# A minibinder for ribosomal RNA large subunit methyltransferase H

Target, ribosomal RNA large subunit methyltransferase H: MKLLLIFLGKPKPPTTASVVDEYVTRLQRLGSCDVQILRPEKVDRRPPDAVKTAEGARILQVIRPDDWVAVCDENGKPVTTTSLVAVLRAAAEGSGTMTGKRRLVVVVGGALGLGHNVCHRADQVWALSGLTLAESVARIVLVEGLYRAMTVIKGHPYHNA

Starting binder: MYSEKTEKIIAALEQRLDIAEEQIEYYKELLDKTGNPEAVKEEIEFLQRFYAFIERMLEEVKQ

Predicted starting complex, target first:
Amino acid sequence: MKLLLIFLGKPKPPTTASVVDEYVTRLQRLGSCDVQILRPEKVDRRPPDAVKTAEGARILQVIRPDDWVAVCDENGKPVTTTSLVAVLRAAAEGSGTMTGKRRLVVVVGGALGLGHNVCHRADQVWALSGLTLAESVARIVLVEGLYRAMTVIKGHPYHNA
Amino acid sequence: MYSEKTEKIIAALEQRLDIAEEQIEYYKELLDKTGNPEAVKEEIEFLQRFYAFIERMLEEVKQ
């Protein structure tokens, strides 16, 4: 199963982008991992929920019916290395709720967070630390966590962290 | 001193530092046992850069 990461806007500052790219490169050494950066909605006079819904509609255009979708939101289920390993193994085996799914898609929201439309579509909602995280921190925690989980699965030399 | 939101960000970043430190120690011990010391060295160097990056973020958040 292919892994797709969806981000809203380029990671900022450039040093954050570099760290994210280094983890993505490492993920790509262990398996399929694509990154798609979508243009965020402009924060304007509309109520925040309307802006988030419009941004969510853009995200949903990338998502296919046969995708298994996780979204990162502070109100989600806390993730651990063990829980990420379980998800990634199920994706590799095509088992459980992953049966018939072709991509594992993970979405990190923009500055305002994710709209209800995206969260409703999601198969799981993940709290990366049980904390509200700035968007740039969330991307770093996500790619680091996914890489750690993949090294446990693949037997990579650093998996006993 | 810090807002509740800022305290949570600090805790998350500090957890990343602790994990990176443990990973660096693991790979340093692996250097003498591995068949691929150049790859292990590259990983240590990356983790050291990652650690420094998180330290800078933490420094900025605490200001």
């Amino acid at each position: 199963m292919k892994l797709l990461l969806i981000f809203l806007g380029k990671p900022k500052p450039p040093t954050t982008a570099s760290v994210v790219d280094e983890y993505v490169t490492r993920l790509q050494r262990l398996g399929s991992c694509d990154v798609q950066i979508l243009r965020p909605e402009k924060v304007d006079r509309r109520p925040p929920d309307a802006v988030k819904t419009a941004e969510g509609a853009r995200i949903l255009q990338v998502i296919r019916p046969d995708d298994w979708v996780a979204v990162c939101d502070e109100n989600g289920k806390p993730v651990t290395t063990t829980s990420l390993v379980a998800v990634l193994r199920a994706a590799a085996e095509g088992s459980g709720t992953m049966t018939g799914k072709r991509r594992l898609v993970v979405v990190v929201g923009g500055a305002l967070g994710l709209g209800h439309n995206v969260c409703h579509r999601a198969d799981q909602v993940w709290a990366l630390s049980g904390l509200t995280l700035a968007e740039s921190v969330a991307r770093i925690v996500l790619v680091e966590g996914l890489y750690r989980a993949m090294t446990v699965i693949k037997g990579h030399p650093y998996h006993n962290a | 001193m810090y807002s509740e939101k800022t305290e949570k960000i600090i805790a998350a970043l500090e957890q990343r530092l602790d994990i990176a430190e443990e990973q660096i120690e693991y790979y340093k011990e692996l250097l003498d046992k591995t068949g691929n010391p150049e790859a292990v060295k590259e990983e240590i160097e990356f983790l050291q850069r990652f650690y420094a990056f998180i330290e800078r973020m933490l420094e900025e958040v605490k200001q």

All structures and binding changes described here are computed predictions, not laboratory measurements.

Step 1. K8M+A12F, in the binder's first helix, is expected to hurt binding. In the starting design, K8 rests against target L131, while A12 only grazes target S129 and L131. The variant cannot be placed reliably on the target, so its contacts are unknown. Phenylalanine may be too bulky for position 12, but its effect cannot be separated from that of K8M. The starting design remains the incumbent.

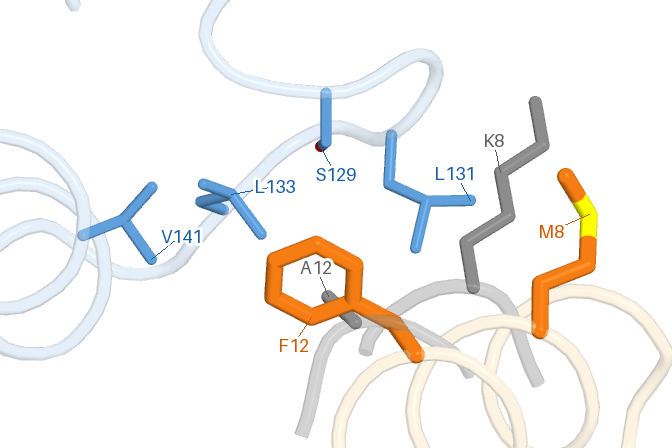
K8M+A12F, with old side chains in gray, new ones in orange, and target S129, L131, L133 and V141 in blue. Only one of the repeated predictions is pictured each time, with dashes for its possible hydrogen bonds; the discussion ignores those that don't recur across predictions.

Step 2. A12V+R16L is predicted to be beneficial. On helix 1, V12 lightly touches target S129 and the nonpolar L133, V137 and V141, while L16 packs against target E144 where arginine formed a salt bridge. Farther along, binder Y26 and L30 gain packing with target H156 and H159, respectively, and binder T34 hydrogen-bonds to the backbone of target Y158. A more nonpolar face may seat the whole helix better. Both substitutions pass into the new incumbent.

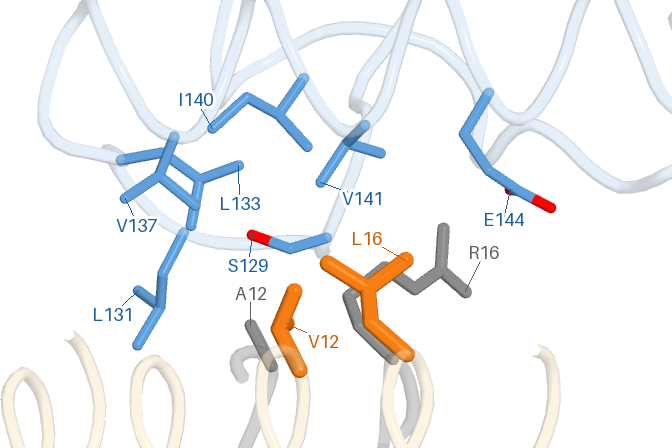
A12V+R16L with target S129, L133, V137, V141 and E144 among the surrounding residues.

Step 3. I19R, on helix 1, is expected to help. Isoleucine offers only packing against target R148. Arginine keeps that contact, adds packing and a salt bridge with target E144, and hydrogen-bonds to target T81. These polar partners appear to outweigh the cost of bringing a positive charge close to target R148. The variant becomes the incumbent.

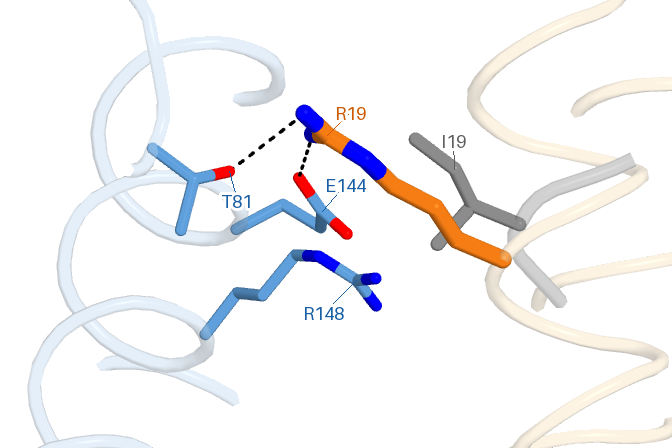
I19R beside target T81, E144 and R148.

Step 4. F46M+F50Y, on helix 2, is predicted to be deleterious. F46 lies across target E22, Y23 and R26, of which methionine retains only E22, whereas Y50 preserves the contacts with target V19, Y23 and I140. Binder L47 picks up target R26, but binder E43 loses its packing with target Y158. Reduced coverage at position 46 is a plausible cause, though this step does not isolate it. The incumbent stays.

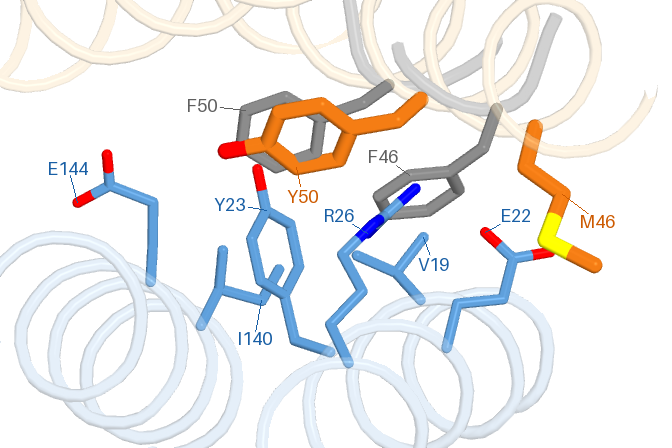
F46M+F50Y facing target V19, E22, Y23, R26 and I140.

Step 5. Y27I+M57F is expected to hurt badly. In the incumbent, Y27 on helix 1 skims target Y147, H156 and P157, and M57 on helix 2 sits against target V137. No dependable arrangement emerges for the variant, so contacts cannot show whether removing one ring or adding the other is responsible. Neither substitution is kept.

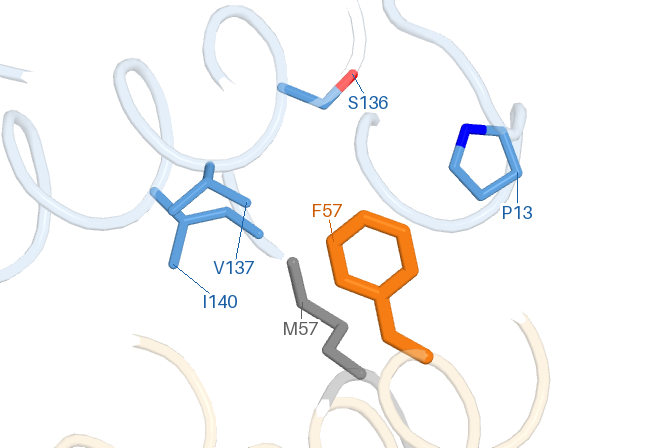
M57F near target P13, S136, V137 and I140.

Step 6. K8A+Q23D, both on helix 1, is predicted to be beneficial. Alanine gives up the lysine's contact with target L131. At position 23, a hydrogen bond to target H156 gives way to a salt bridge with target R148, and binder V12 settles against target V141. Aspartate plausibly suits a spot where target R148 and binder R19 concentrate positive charge, although alanine may also contribute by favoring the helix. The pair is carried forward.

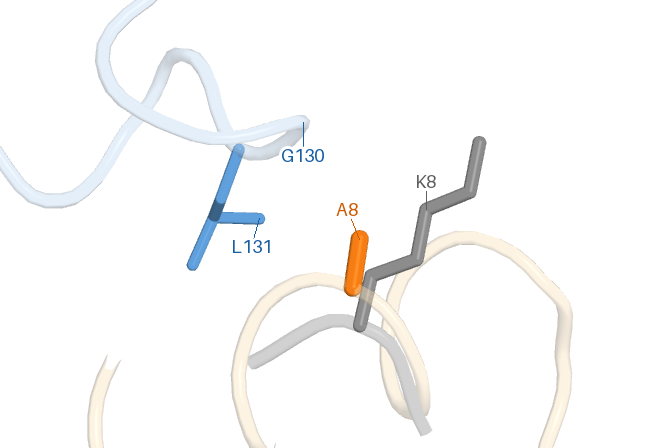
K8A next to target G130 and L131.

Step 7. T34M+E43R is predicted to be strongly deleterious. E43, on helix 2, forms salt bridges with target R26 and R29 and leans on target Y158; arginine loses these and merely brushes target Y147 and H156. In the binder's loop, methionine forfeits the hydrogen bond from T34 to the backbone of target Y158. Binder Y26 also leaves target H156 and H159 for Y158. Charge reversal beside the target's arginines is a likely liability, despite a new salt bridge from binder E42 to target R26. The incumbent stands.

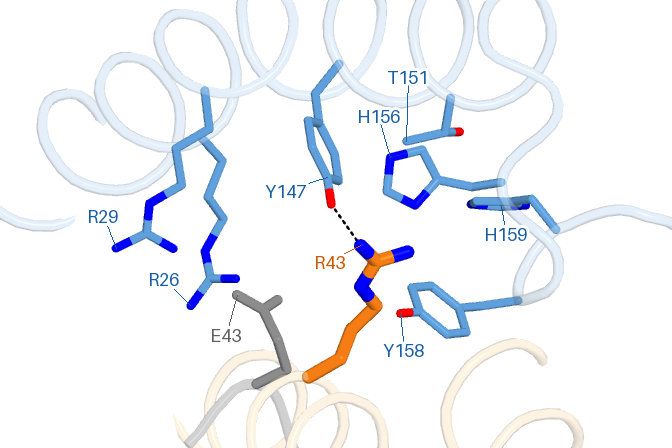
E43R with target residues including R26, R29, Y147, H156 and Y158.

Step 8. F53W, on helix 2, is expected to hurt. Tryptophan meets the same target residues as phenylalanine: T15, T16, V19 and I140. Elsewhere, binder V12 moves from target V141 to L133. The local contacts do not explain the loss, though the larger ring may nudge the binder out of its preferred seating. F53 is retained.

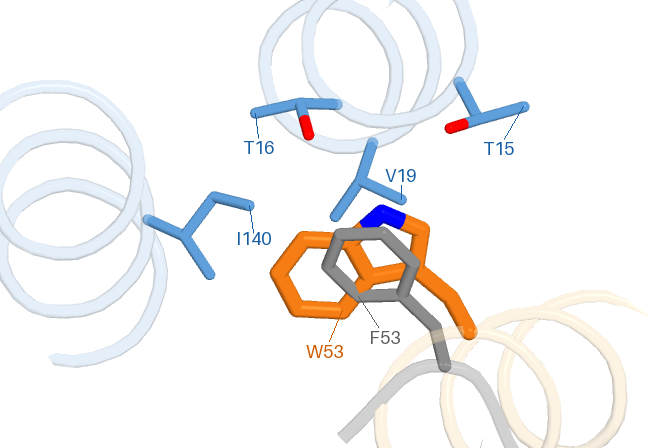
F53W against target T15, T16, V19 and I140.

Step 9. For A8K+E43D, the predicted effect is deleterious. The restored lysine again touches target L131. D43 keeps the salt bridges to target R26 and R29 and adds a hydrogen bond to target Y158. However, binder loop residues T34 and G35 lose their hydrogen bonds to the backbone of target Y158 and A161. The shorter acid may reach its partners at the loop's expense, but K8 could share the blame. Both substitutions are dropped.

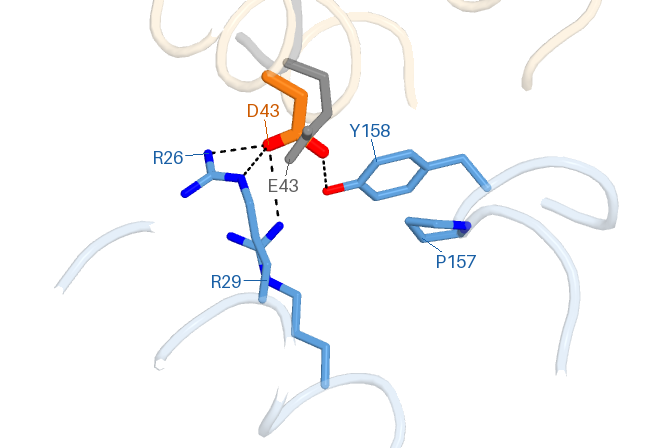
E43D beside target R26, R29, P157 and Y158.

Step 10. F50Y alone is predicted to be neutral. Tyrosine stays against target V19 and Y23 but loses I140. Binder E43 gains packing with target R26, and binder V12 slips from target V141. The added hydroxyl seems tolerated, which points toward F46M as the liability in step 4, although the incumbent then was different. F50 stays.

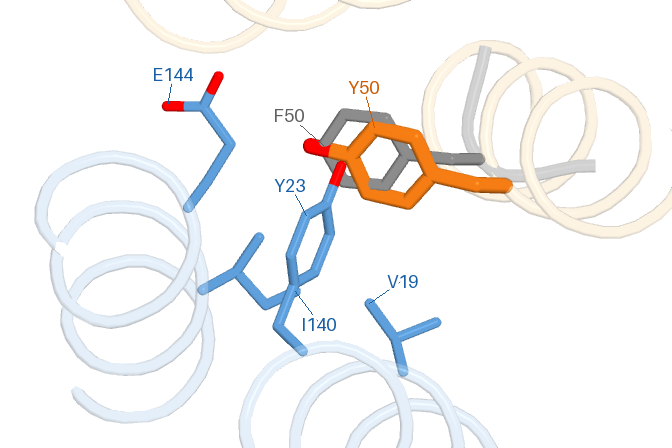
F50Y with target V19, Y23, I140 and E144.

Step 11. D23L+R49G is expected to hurt severely. Each helix loses a salt bridge: D23 to target R148, and R49 to target E22. Leucine instead lies against target Y158 and A161, while glycine makes no lasting contact and may also loosen helix 2. The loss cannot be apportioned between the two substitutions, and the incumbent is unchanged.

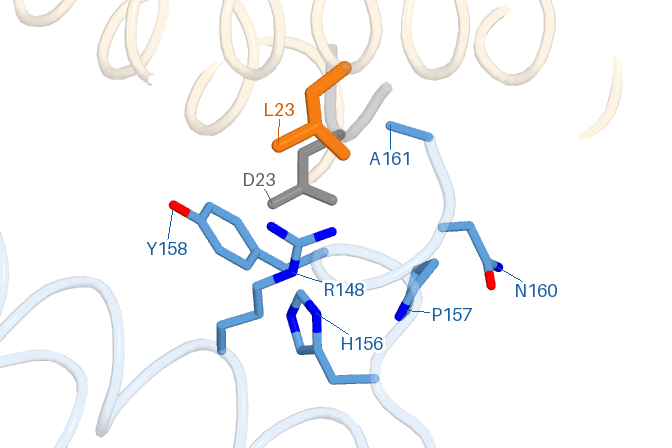
D23L near target R148, H156, Y158 and A161.

Step 12. F46N+F53R is predicted to be highly deleterious. In the incumbent, F46 covers target E22, Y23 and R26, and F53 covers target T15, T16, V19 and I140. The variant's placement is too uncertain to assign new contacts. Exchanging both rings for polar side chains probably removes much of the nonpolar surface with which helix 2 docks. Both phenylalanines are kept.

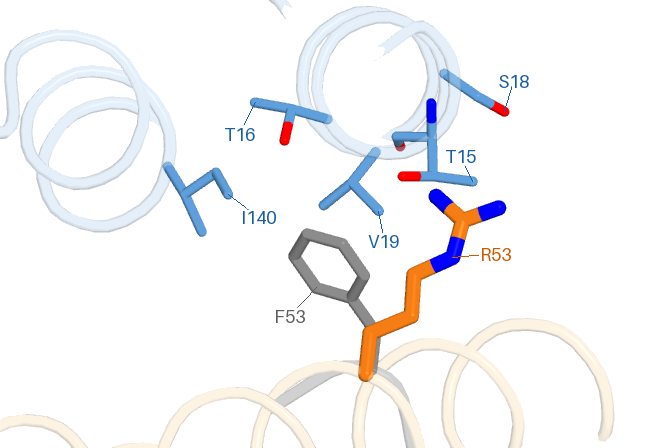
F53R, with the variant laid onto the earlier design's pose, near target T15, T16, S18, V19 and I140.

Step 13. I9L+D32P is expected to make little difference. Position 9 trades a glancing contact with target L131 for one with L133, and position 32 has no steady partner before or after. Proline usually disrupts a helix, but may be tolerated here because helix 1 is about to end. The pair is not adopted.

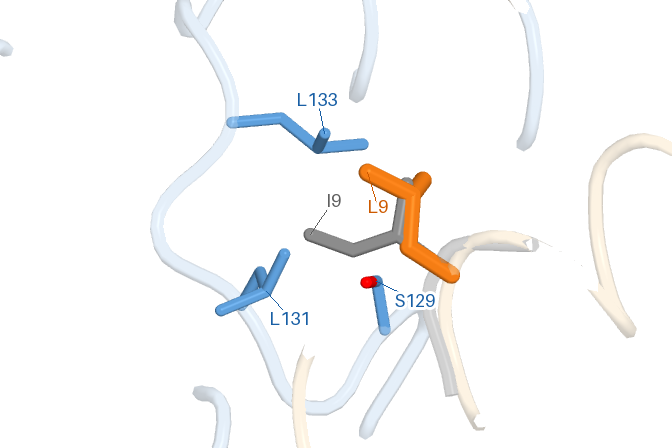
I9L alongside target S129, L131 and L133.

Step 14. L16Y+F53Q is expected to hurt greatly. Y16 keeps contact with target E144 and adds V141, but Q53 retains only target V19 from the patch that phenylalanine covers. Binder V12, Y26 and L30 also lose their packing with target V141, H156 and H159, respectively. Poorer nonpolar coverage at position 53 and crowding at position 16 could both contribute. The incumbent holds.

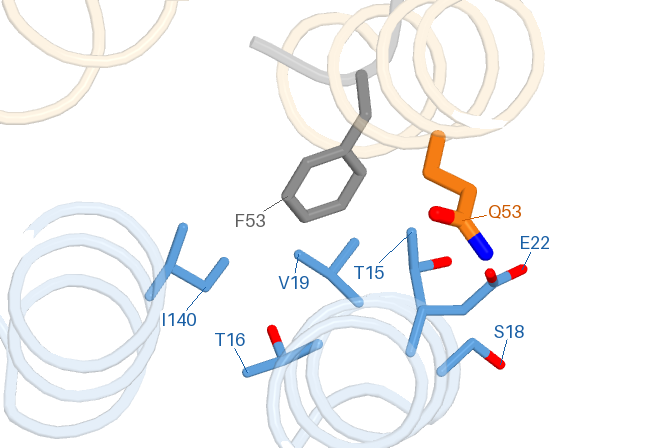
F53Q facing target T15, T16, V19 and I140.

Step 15. The reversion R19I is predicted to be deleterious. Isoleucine packs against target E144 and R148, but the salt bridge to E144 and a backbone hydrogen bond with R148 disappear. Binder D23 also now lies near the like charge of target E144. Together with step 3, this suggests that packing alone falls short here, and that arginine helps balance the neighboring acids. R19 remains.

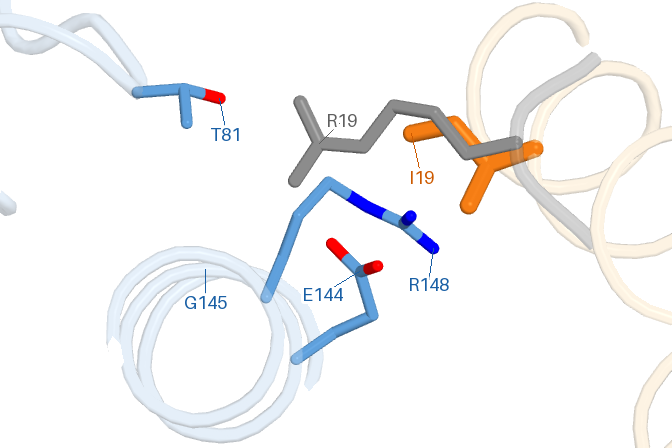
R19I among target T81, E144, G145 and R148.

Step 16. L16V+F53H is expected to hurt. The shorter valine scarcely reaches target E144. Histidine keeps target T15, T16 and V19 and hydrogen-bonds to T16, but loses I140. New contacts from binder K5, D23 and F50 to target L131, H156 and E144, respectively, apparently fail to offset thinner packing at one or both substituted sites. The incumbent is retained.

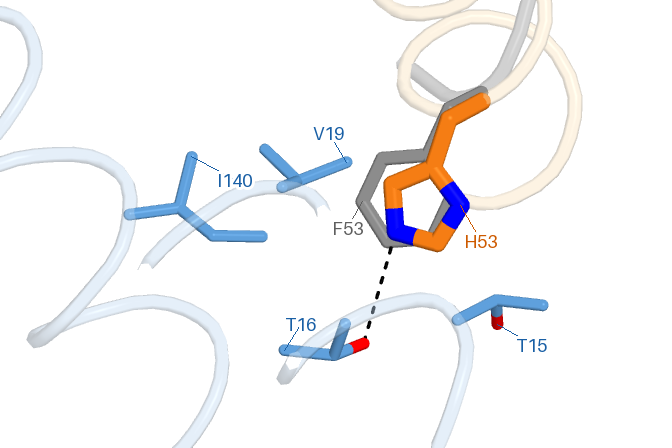
F53H with target T15, T16, V19 and I140.

Step 17. K5H, near the start of helix 1, is predicted to be neutral. Lysine only grazes target E74, whereas histidine rests on target T132 and hydrogen-bonds to its backbone. Meanwhile, binder V12 loses its packing with target V141. The changes may cancel, or a contact at the rim may simply be worth little. K5 is kept.

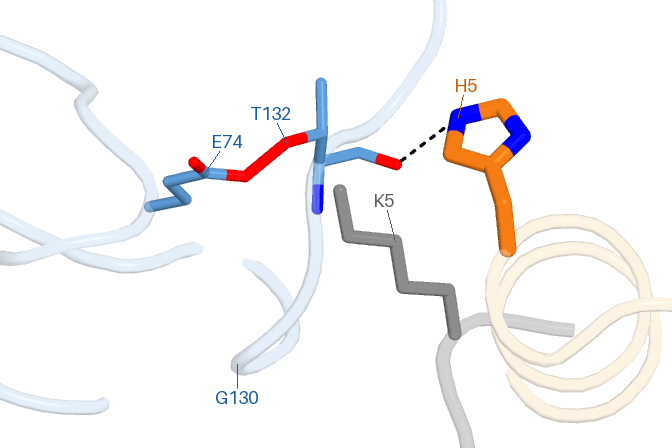
K5H near target E74, G130 and T132.

Step 18. G35S, in the binder's loop, is expected neither to help nor to hurt. Glycine shares a main-chain hydrogen bond with target A161, while serine makes only slight contact with target N160. That bond therefore seems dispensable on its own. The incumbent is unchanged.

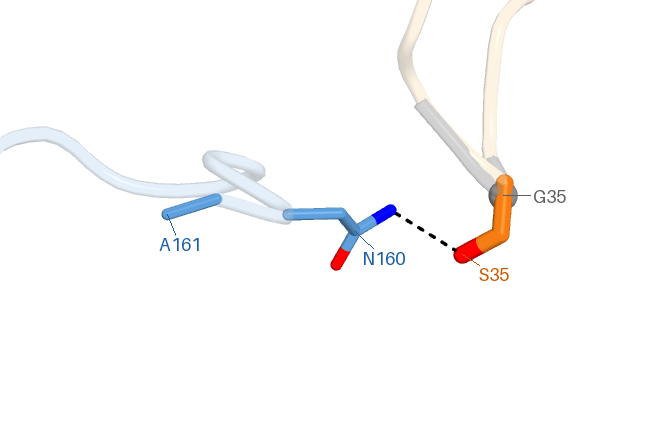
G35S beside target N160 and A161.

Step 19. F46H+R49D is predicted to be neutral. Histidine packs against and hydrogen-bonds to target E22 but leaves Y23 and R26, and D49 loses the arginine's salt bridge to target E22. The binder also shifts: its I9 and V12 meet target V137, and its L16 meets target Y23, while its L30, T34 and E43 lose their links to target H159, Y158 and R26. New packing seems to compensate for the losses, so the result says little about either substitution in the original orientation. Neither is adopted.

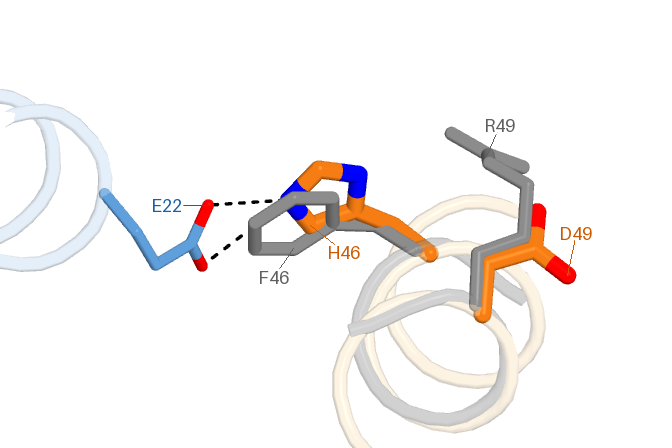
F46H+R49D near target E22, with the old binder laid onto the new pose.

The best design is the incumbent from step 6, carrying K8A+A12V+R16L+I19R+Q23D. It is predicted to bind far better than the starting design, and its interface is modelled with confidence.

Final binder: MYSEKTEAIIAVLEQLLDRAEEDIEYYKELLDKTGNPEAVKEEIEFLQRFYAFIERMLEEVKQ

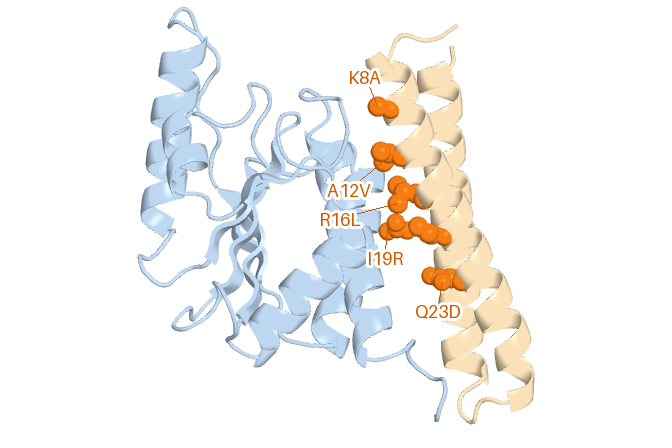
The final complex, with the target in pale blue, the binder in pale orange, and side chains that differ from the start as orange spheres.

On helix 1, the predictions favor medium-sized nonpolar side chains followed by complementary charges. Binder V12 and L16 pack against target V141 and E144, while binder R19 and D23 pair with target E144 and R148. Of the retained substitutions, only I19R is shown to help on its own; the others come in pairs.

Around the turn, the favored design holds the target's C-terminal loop, H156 to A161, through packing by binder Y26, L30, A39 and V40 and hydrogen bonds from binder residues 34 to 36 to the target backbone.

On helix 2, the predictions favor glutamate at position 43, facing target R26 and R29, and an aromatic row of F46, F50 and F53 over the surface around target V19, Y23 and I140. Binder R49 and M57 complete this face, meeting target E22 and V137. Position 50 accepts tyrosine, whereas every variant lacking F53 fares worse, though only tryptophan is tested alone.

The predictions argue against a larger ring at binder position 53 and against isoleucine in place of R19. With less certainty, because the substitutions are paired, they also disfavor polar residues at 53, a positive charge at 43, and removing the salt bridges at 23 and 49 together. The peripheral substitutions at 5, 9, 32 and 35 bring no predicted gain.